The surface this binder covers is built around a short loop and the helices on either side of it, with a stretch of strand at one edge and a second loop at another. It belongs to a DUF4258 domain-containing protein from Rhodobacterales, and the binder is a nanobody of 124 residues.

Target sequence: MTEPWSPTNATYAIREIGQHPALSLAYKVHATQRLLDRGITTSDVLYLLRNGYVYDDPSSATQHGYFRYKIQGKTPNSEGRDVAAVVVPNYNTKTVKVVTVMWVDEQSTCAGTI

Starting nanobody: EVQVVESGGGLVQPGGSLRLSCAASGFSGSFELYYIAWYRQAPGNQHERVAIIGPTGKAFYRDSVKGRFTISRDNAKNTGYLQMNSLKSEDTAVYYCATQGVPLGPNDEPRYYWGQGTQVTVSS

Modelled complex:
């Protein structure tokens, strides 16, 4: 299955990576700051990778041949609030780079319009 | 060898207060670089996170305890605290302190360290 993935294929591919015993996660400094600012933990992100959904089309990552996907959903600690993470997966190495995290409802405000 | 020990649980009446302590020892590196969280579990229920405080001192609470519980930390003593006010019967549970490192770079897999728990019972 060749990248860029459709949202449906990205959902399944990222969940497969997130469940894989060789999974390796890396957090960009910006993502760590966003975790701290929101009380979102690495456990929430792992749960998202295993149980979340991709709805949007991918975008190109900075590095050629890599793509960004936004995976989102509820986590056990979110009390019904949706969390999202922007990730750059590598299916062959079972690695995921976490670029940023956010609450989904931050994106729907007038100040947070994409 | 990291150890986490909870204390301060007990029996209180509704409306009462308790202060839980979480003593941590055996860290390689600085305790101030860890999250401190309190979880609780009532019989038949899953663990739920009640509160978390990060290295910067920013705290976050479960909605059901906001305004009643306060998490704090004393990094000089390697200790976390949970002040529980206006206790209700639904707060009855075993309370667990947990610590987890903040991810500091690529492939950093923070370890969890949990205590054995302290019982809190809110009953007339």
């Amino acid at each position: 299955m060749t990248e860029p993935w459709s949202p449906t294929n990205a959902t399944y591919a990222i969940r497969e990576i997130g469940q894989h015993p060789a999974l390796s996660l890396a957090y960009k400094v910006h993502a760590t700051q966003r975790l701290l600012d929101r009380g979102i933990t690495t456990s929430d992100v792992l749960y998202l990778l295993r149980n979340g959904y991709v709805y949007d089309d991918p975008s190109s990552a900075t590095q050629h041949g890599y793509f960004r996907y936004k995976i989102q959903g509820k986590t056990p600690n979110s009390e019904g609030r949706d969390v999202a993470a922007v990730v750059v997966p590598n299916y062959n190495t079972k690695t995921v780079k976490v670029v940023t995290v956010m609450w989904v409802d931050e994106q729907s405000t007038c100040a947070g319009t994409i | 060898e990291v150890q986490v020990v909870e204390s301060g649980g007990g029996l209180v009446q509704p409306g009462g207060s308790l202060r839980l302590s979480c003593a941590a020892s055996g860290f390689s590196g600085s305790f101030e670089l860890y999250y401190i969280a309190w979880y609780r579990q009532a019989p038949g229920n899953q663990h739920e996170r009640v509160a978390i405080i990060g290295p910067t001192g920013k705290a976050f609470y479960r909605d059901s305890v906001k305004g009643r519980f306060t998490i704090s930390r004393d990094n000089a003593k390697n200790t976390g605290y949970l002040q529980m006010n206006s206790l209700k019967s639904e707060d009855t549970a075993v309370y667990y302190c947990a610590t987890q490192g903040v991810p500091l770079g690529p492939n950093d897999e923070p370890r969890y360290y949990w205590g054995q728990g302290t019982q809190v019972t809110v009953s007339s």

All structures and binding outcomes here are computational estimates, and none has been measured. Numbering runs sequentially along each chain and follows no antibody scheme.

At the start, the binder's Y35, P55 and V102 gather around target L36, and its F60 lies across target D37, R38 and G39. CDR3 reaches the target strand at L25, while the framework meets target N77 and E79. Each step makes substitutions in the current lead, the best design so far, and is compared with it.

The first step, Q100E+N107F, is predicted to bind the target far more tightly. In CDR3, Q100 makes a hydrogen bond to target T42, whereas E100 bonds to T41, T42 and S43, including the backbone of the latter two. These sit at the start of a helix, where exposed backbone NH groups suit a carboxylate. F107 keeps the backbone pairing with target L25 and adds packing against A26 and T95. Either substitution could supply the gain, and both enter the current lead.

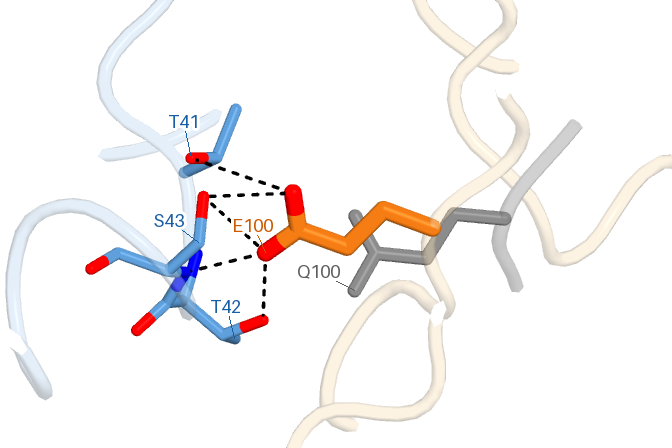
Q100E beside target T41, T42 and S43, with the old side chain gray, the new one orange and target residues blue. Here and below, any dashes link polar atoms that lie close in one sampled model; some don't hold up in repeat predictions, and the text doesn't count them.

So, I52Q+P106V+P110I versus the current lead: the variant is predicted to bind far more weakly. In the lead, I52 of CDR2 grazes target G39 and T41, P106 brushes the target strand, and P110 rests on target T42. The variant has no reliable pose to inspect, though losing two prolines may leave CDR3 too flexible.

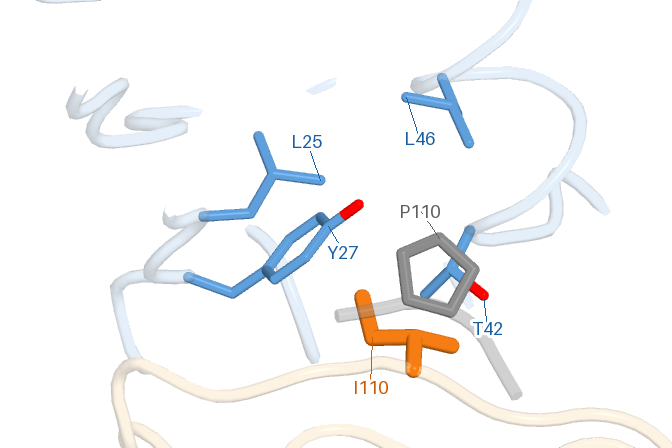
P110I with target L25, Y27, T42 and L46.

Consider Y35S+I52Y+P110N. Relative to the current lead, predicted affinity is lowered. Y35 in CDR1 packs against target L36 and T41 and bonds to the backbone of I40, while the small serine keeps no steady contact. N110 likewise lets go of target T42. Y52 does settle against target G39 and T41, but apparently this cannot offset the losses.

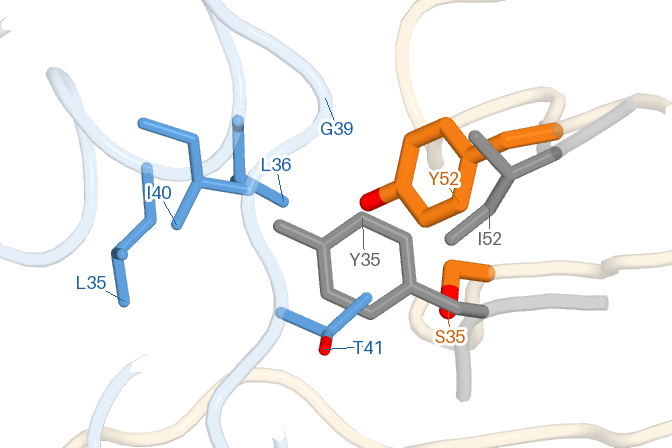
Y35S+I52Y with target L35, L36, G39, I40 and T41.

The next change is F60G+D108Y, and its predicted effect is a far looser hold. Glycine removes the CDR2 ring that covers target D37 through G39, and tyrosine adds bulk where the binder's D108 pairs its backbone with target L25. Losing the ring is a plausible cause, but no dependable complex emerges to show it.

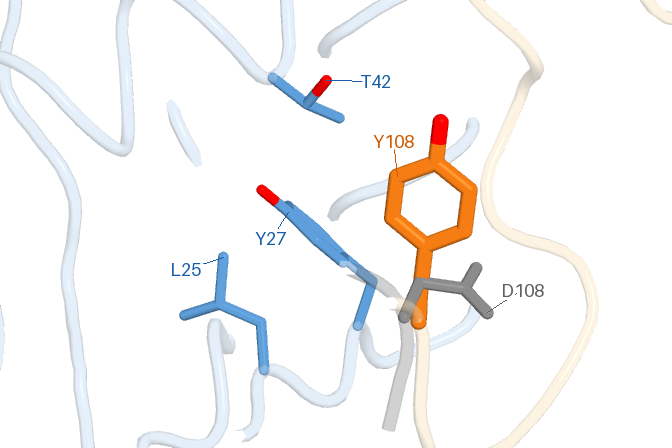
D108Y with target L25, Y27 and T42.

Should Y35F+T56N+D108R be adopted, the target is expected to be held more tightly. F35 still packs against target L36 and T41 without the bond to I40, which suggests that the ring matters more than the hydroxyl. N56 comes lightly against target L36 and D37, and R108 trades the backbone bond to target L25 for glancing contact from A22 to L25. Elsewhere, binder R49 gains a salt bridge with target D44, and binder Y39 loses a hydrogen bond to target N77. No single cause stands out, and all three substitutions are carried forward.

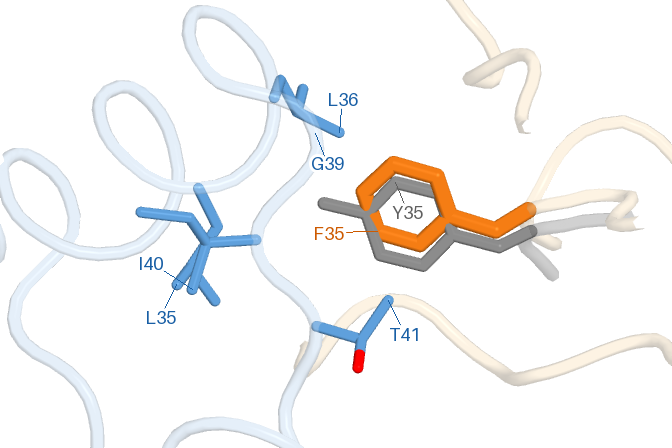
Y35F with target L35, L36, G39, I40 and T41.

When modelled with the target, E100Y+P110E binds far less favorably than the current lead, and its placement is uncertain. A bulky ring replaces the carboxylate at target T41 through S43, and a charge replaces the proline lying against target T42, S43 and L46. Either could disturb the fit at the start of this helix.

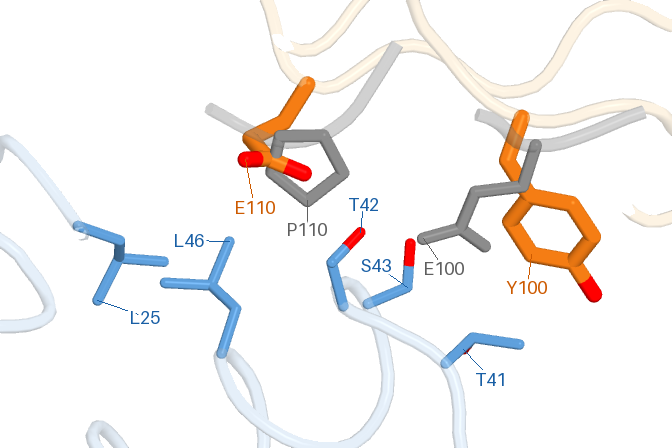
E100Y+P110E laid onto the earlier design's pose, with target L25, T41, T42, S43 and L46.

As for F35W+I52P, this binder is predicted to bind much more loosely. W35 keeps target L36 and T41 and also reaches L35 and G39, while P52 loses the light contact with target G39 and T41. Contacts alone hardly explain so large a drop. Proline lacks a backbone NH and may distort the binder strand leading into CDR2.

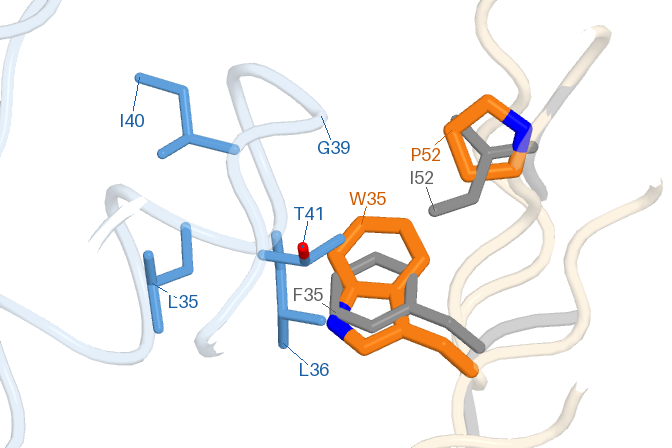
F35W+I52P with target L35, L36, G39, I40 and T41.

Now K58Y+E100S+P106M versus the current lead: computed binding is far weaker, with no trustworthy pose. K58 in CDR2 normally bonds to the backbone of target D37, and serine is probably too short to reproduce the bonds of E100 to target T41 through S43. P106 only skims target L25 and A26, but may help shape its own loop.

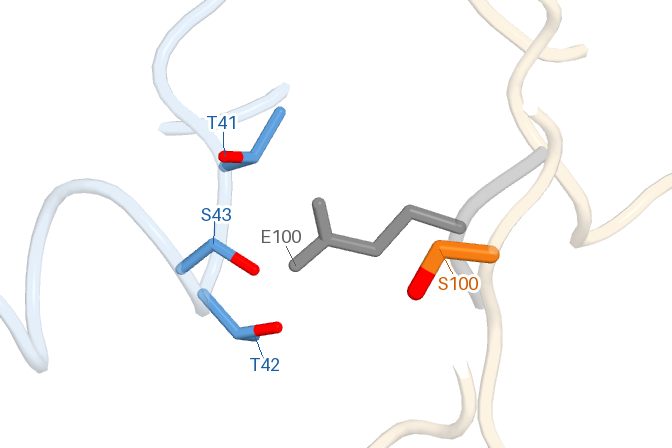
E100S laid onto the earlier design's pose, with target T41, T42 and S43.

Take E100L+F107M. Predicted affinity falls sharply. Neither new residue holds a steady contact, so the hydrogen bonds at target T41 through S43 and the backbone pairing with target L25 vanish together. The binder shifts, and its F35, R49 and K58 lose interactions too. Changes in CDR3 can thus be felt across the interface.

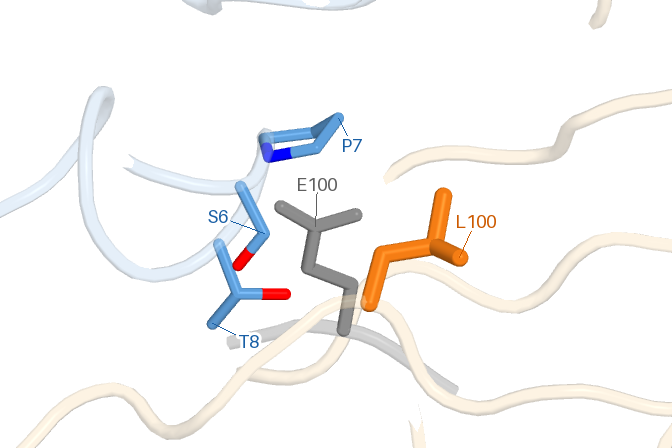
E100L with the old binder laid onto the new pose, beside target S6, P7 and T8.

With the change I52V+N56Q+P110L, the modelled hold is looser. V52 grazes target G39 and T41 much as isoleucine does, and Q56 loses a faint contact with target L36 and D37. L110 keeps target T42 but gives up S43 and L46, the most visible loss and perhaps the costly one.

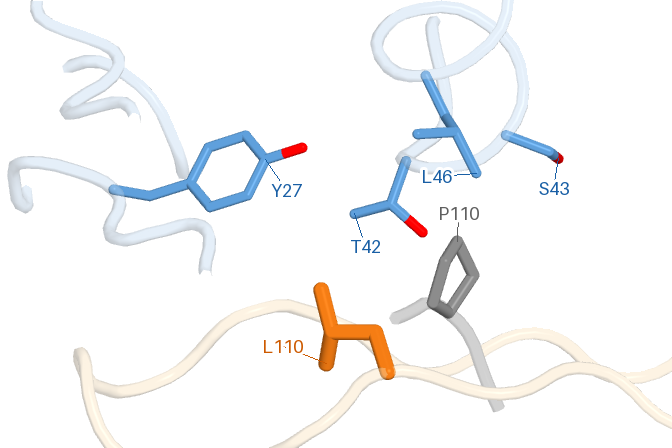
P110L with target Y27, T42, S43 and L46.

If F60H+F107T is adopted, the prediction is a far weaker hold. Two phenylalanines become smaller, more polar residues: one over target D37 through G39, the other pairing with target L25 and leaning on T42. Less nonpolar surface may be buried at both sites, though the variant cannot be placed with confidence.

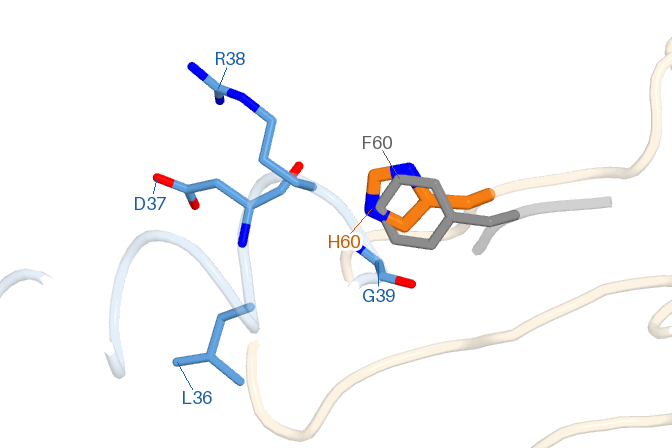
F60H with target L36, D37, R38 and G39.

In the computed comparison, F35Y+F60D+F107G binds far less favorably than the current lead and finds no convincing pose. Tyrosine at binder position 35 is compatible with earlier leads, so suspicion falls on the others. D60 would put a negative charge near target D37, and G107 removes a ring while loosening the backbone that pairs with target L25.

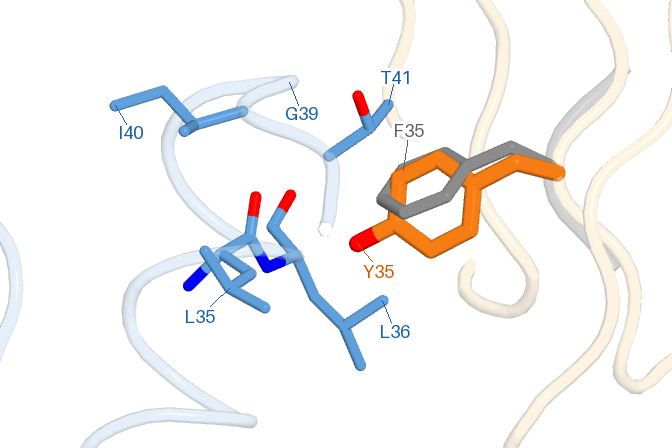
F35Y laid onto the earlier design's pose, with target L35, L36, G39, I40 and T41.

Turning to K58R+F60H+F107T, the binder is predicted to bind far more loosely, again without a credible pose. Arginine preserves the charge of K58, which bonds to the backbone of target D37. The other two substitutions already fare badly as a pair, so we learn only that R58 does not rescue them.

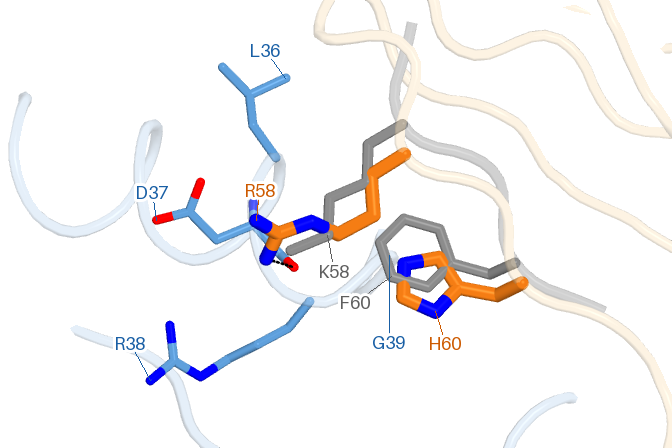
K58R+F60H with target L36, D37, R38 and G39.

So, E100P+P103G+P106Q against the current lead: predicted binding is much weaker. Proline cannot offer the side-chain hydrogen bonds that E100 makes to target T41 through S43, and glycine removes the P103 ring from target Y27 and L35. No firm pose results, and adding one proline while removing two may well reshape CDR3.

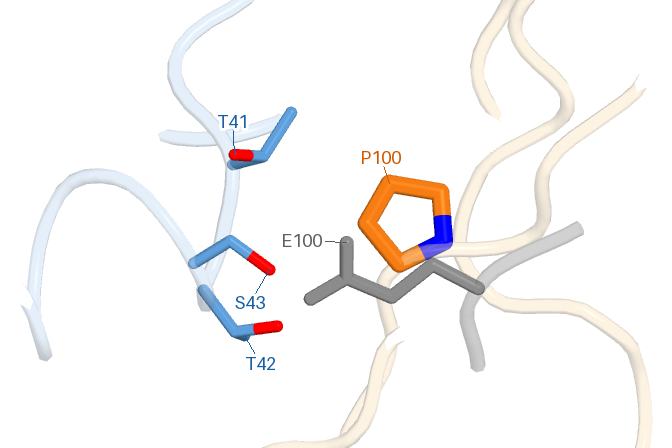
E100P with target T41, T42 and S43.

Consider F60H+P103L+F107L. Computed affinity is lowered. H60 lies against target R38 and G39 and bonds to the backbone of D37 and G39, so histidine can fit here, although binder R49 and K58 lose their own bonds to that backbone. L103 keeps target Y27 and exchanges L35 for T32. L107 merely brushes target L23 and L25, without the backbone pairing. The new contacts seem not to repay the old ones.

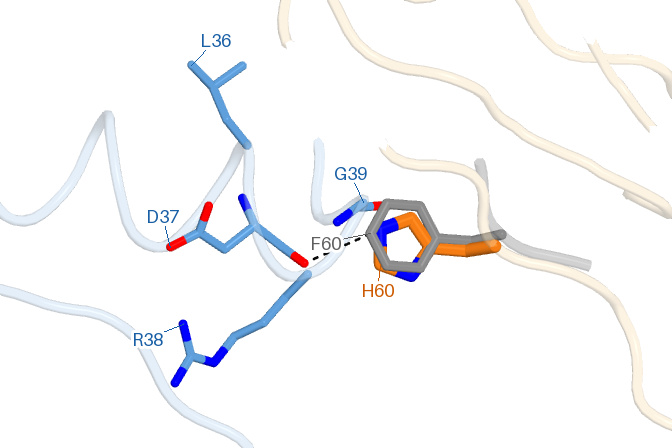
F60H beside target L36, D37, R38 and G39.

The change F60Y+P110L makes the predicted hold far looser. Tyrosine adds only a hydroxyl to the ring over target D37 through G39, and leucine replaces the proline against target T42, S43 and L46. L110 retains a pose in an earlier step, whereas this variant has no reliable one. That hints at little room for the hydroxyl, without proving it.

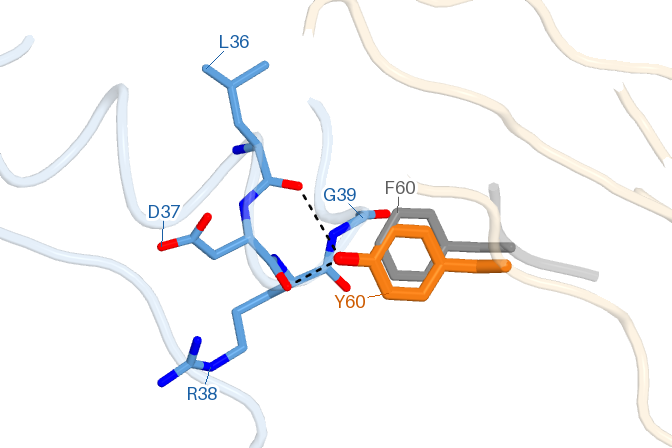
F60Y with target L36, D37, R38 and G39.

Should I52L+L104Y be adopted, a tighter hold is predicted. Leucine branches farther from the backbone than isoleucine, and turns a glancing touch on target G39 and T41 into real packing. In CDR3, L104 has no steady contact, whereas Y104 lies against target T32. Binder F107 gains target Y27 and binder Y39 regains its bond to target N77, while binder R49 loses its bonds to target G39 and D44. Fuller packing probably explains the gain, and both substitutions join the current lead.

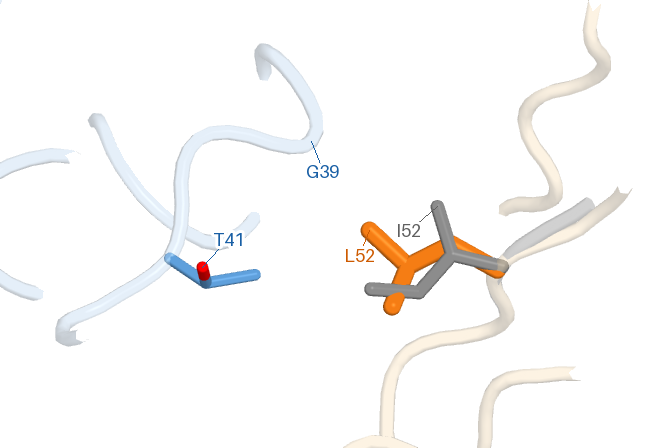
I52L with target G39 and T41.

In the modelled complex, P103T+Y104L binds less favorably than the current lead. P103 packs against target Y27, L35 and T42 and makes a backbone bond to T32, but T103 keeps only Y27. L104 lies on target L25 and T42 instead of T32, and binder F107 loses its pairing with target L25 and its packing on Y27 and T42. The loop appears to rearrange at its neighbor's expense.

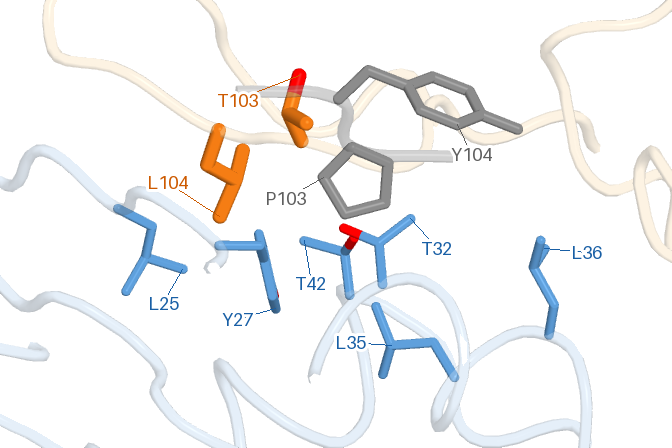
P103T+Y104L with target L25, Y27, T32, L35, L36 and T42.

As for F35W+E100I+P110S, it is predicted to bind about as well as the current lead, which stays in place. W35 covers target L35, L36 and T41 just as phenylalanine does, pointing to proline as the likelier problem in F35W+I52P. I100 gives up the glutamate's hydrogen bonds but still packs against target T41, and S110 replaces packing on target T42 with a hydrogen bond. That bond may compensate in part, though the contacts do not fully explain the tie. In this setting, glutamate is replaceable.

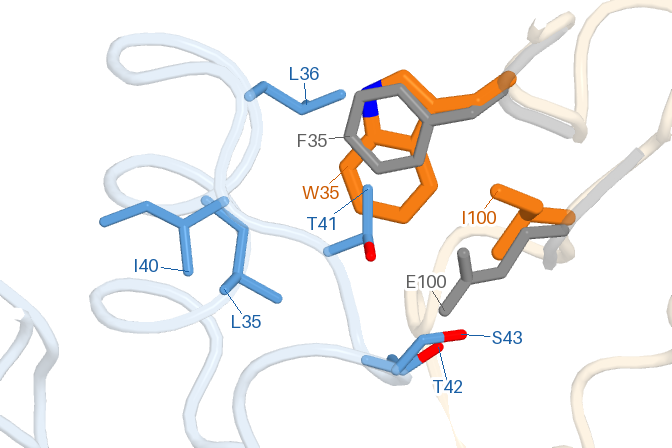
F35W+E100I with target L35, L36, I40, T41, T42 and S43.

The best design overall carries Y35F+I52L+T56N+Q100E+L104Y+N107F+D108R. It has a confidently modelled interface and is predicted to bind far more tightly than the starting nanobody.

Final sequence: EVQVVESGGGLVQPGGSLRLSCAASGFSGSFELYFIAWYRQAPGNQHERVALIGPNGKAFYRDSVKGRFTISRDNAKNTGYLQMNSLKSEDTAVYYCATEGVPYGPFREPRYYWGQGTQVTVSS

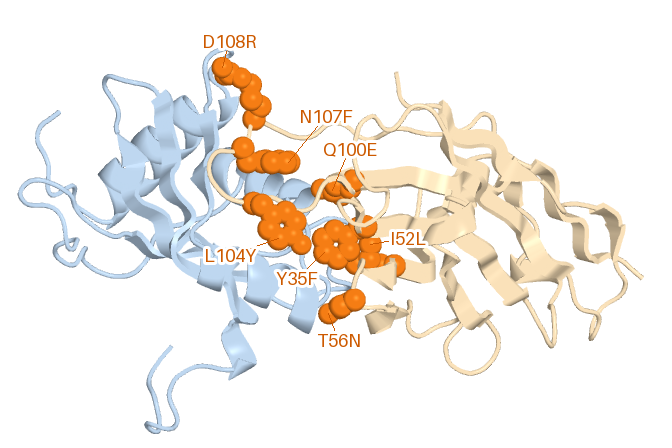
The whole final complex, with the target pale blue, the binder pale orange and side chains that differ from the start as orange spheres.

What does this target want from a binder? The predictions favor nonpolar cover over target L35 through T41: an aromatic ring at binder position 35, leucine at 52 and phenylalanine at 60, with K58 bonding to the backbone of target D37. At target T41 through S43, they favor glutamate at binder position 100 with proline at 110, although isoleucine and serine there do about as well alongside W35. Toward target L25, Y27 and T32, they favor a CDR3 with P103, Y104 and F107, combining ring packing with backbone pairing to the strand.

The predictions disfavor designs that strip the ring from binder positions 35, 60 or 107, put proline at 52 or 100, or remove it from 103 or 106. Even close relatives of F60 appear only in poorer variants. Because every step combines substitutions, each preference is an inference from the pattern as a whole.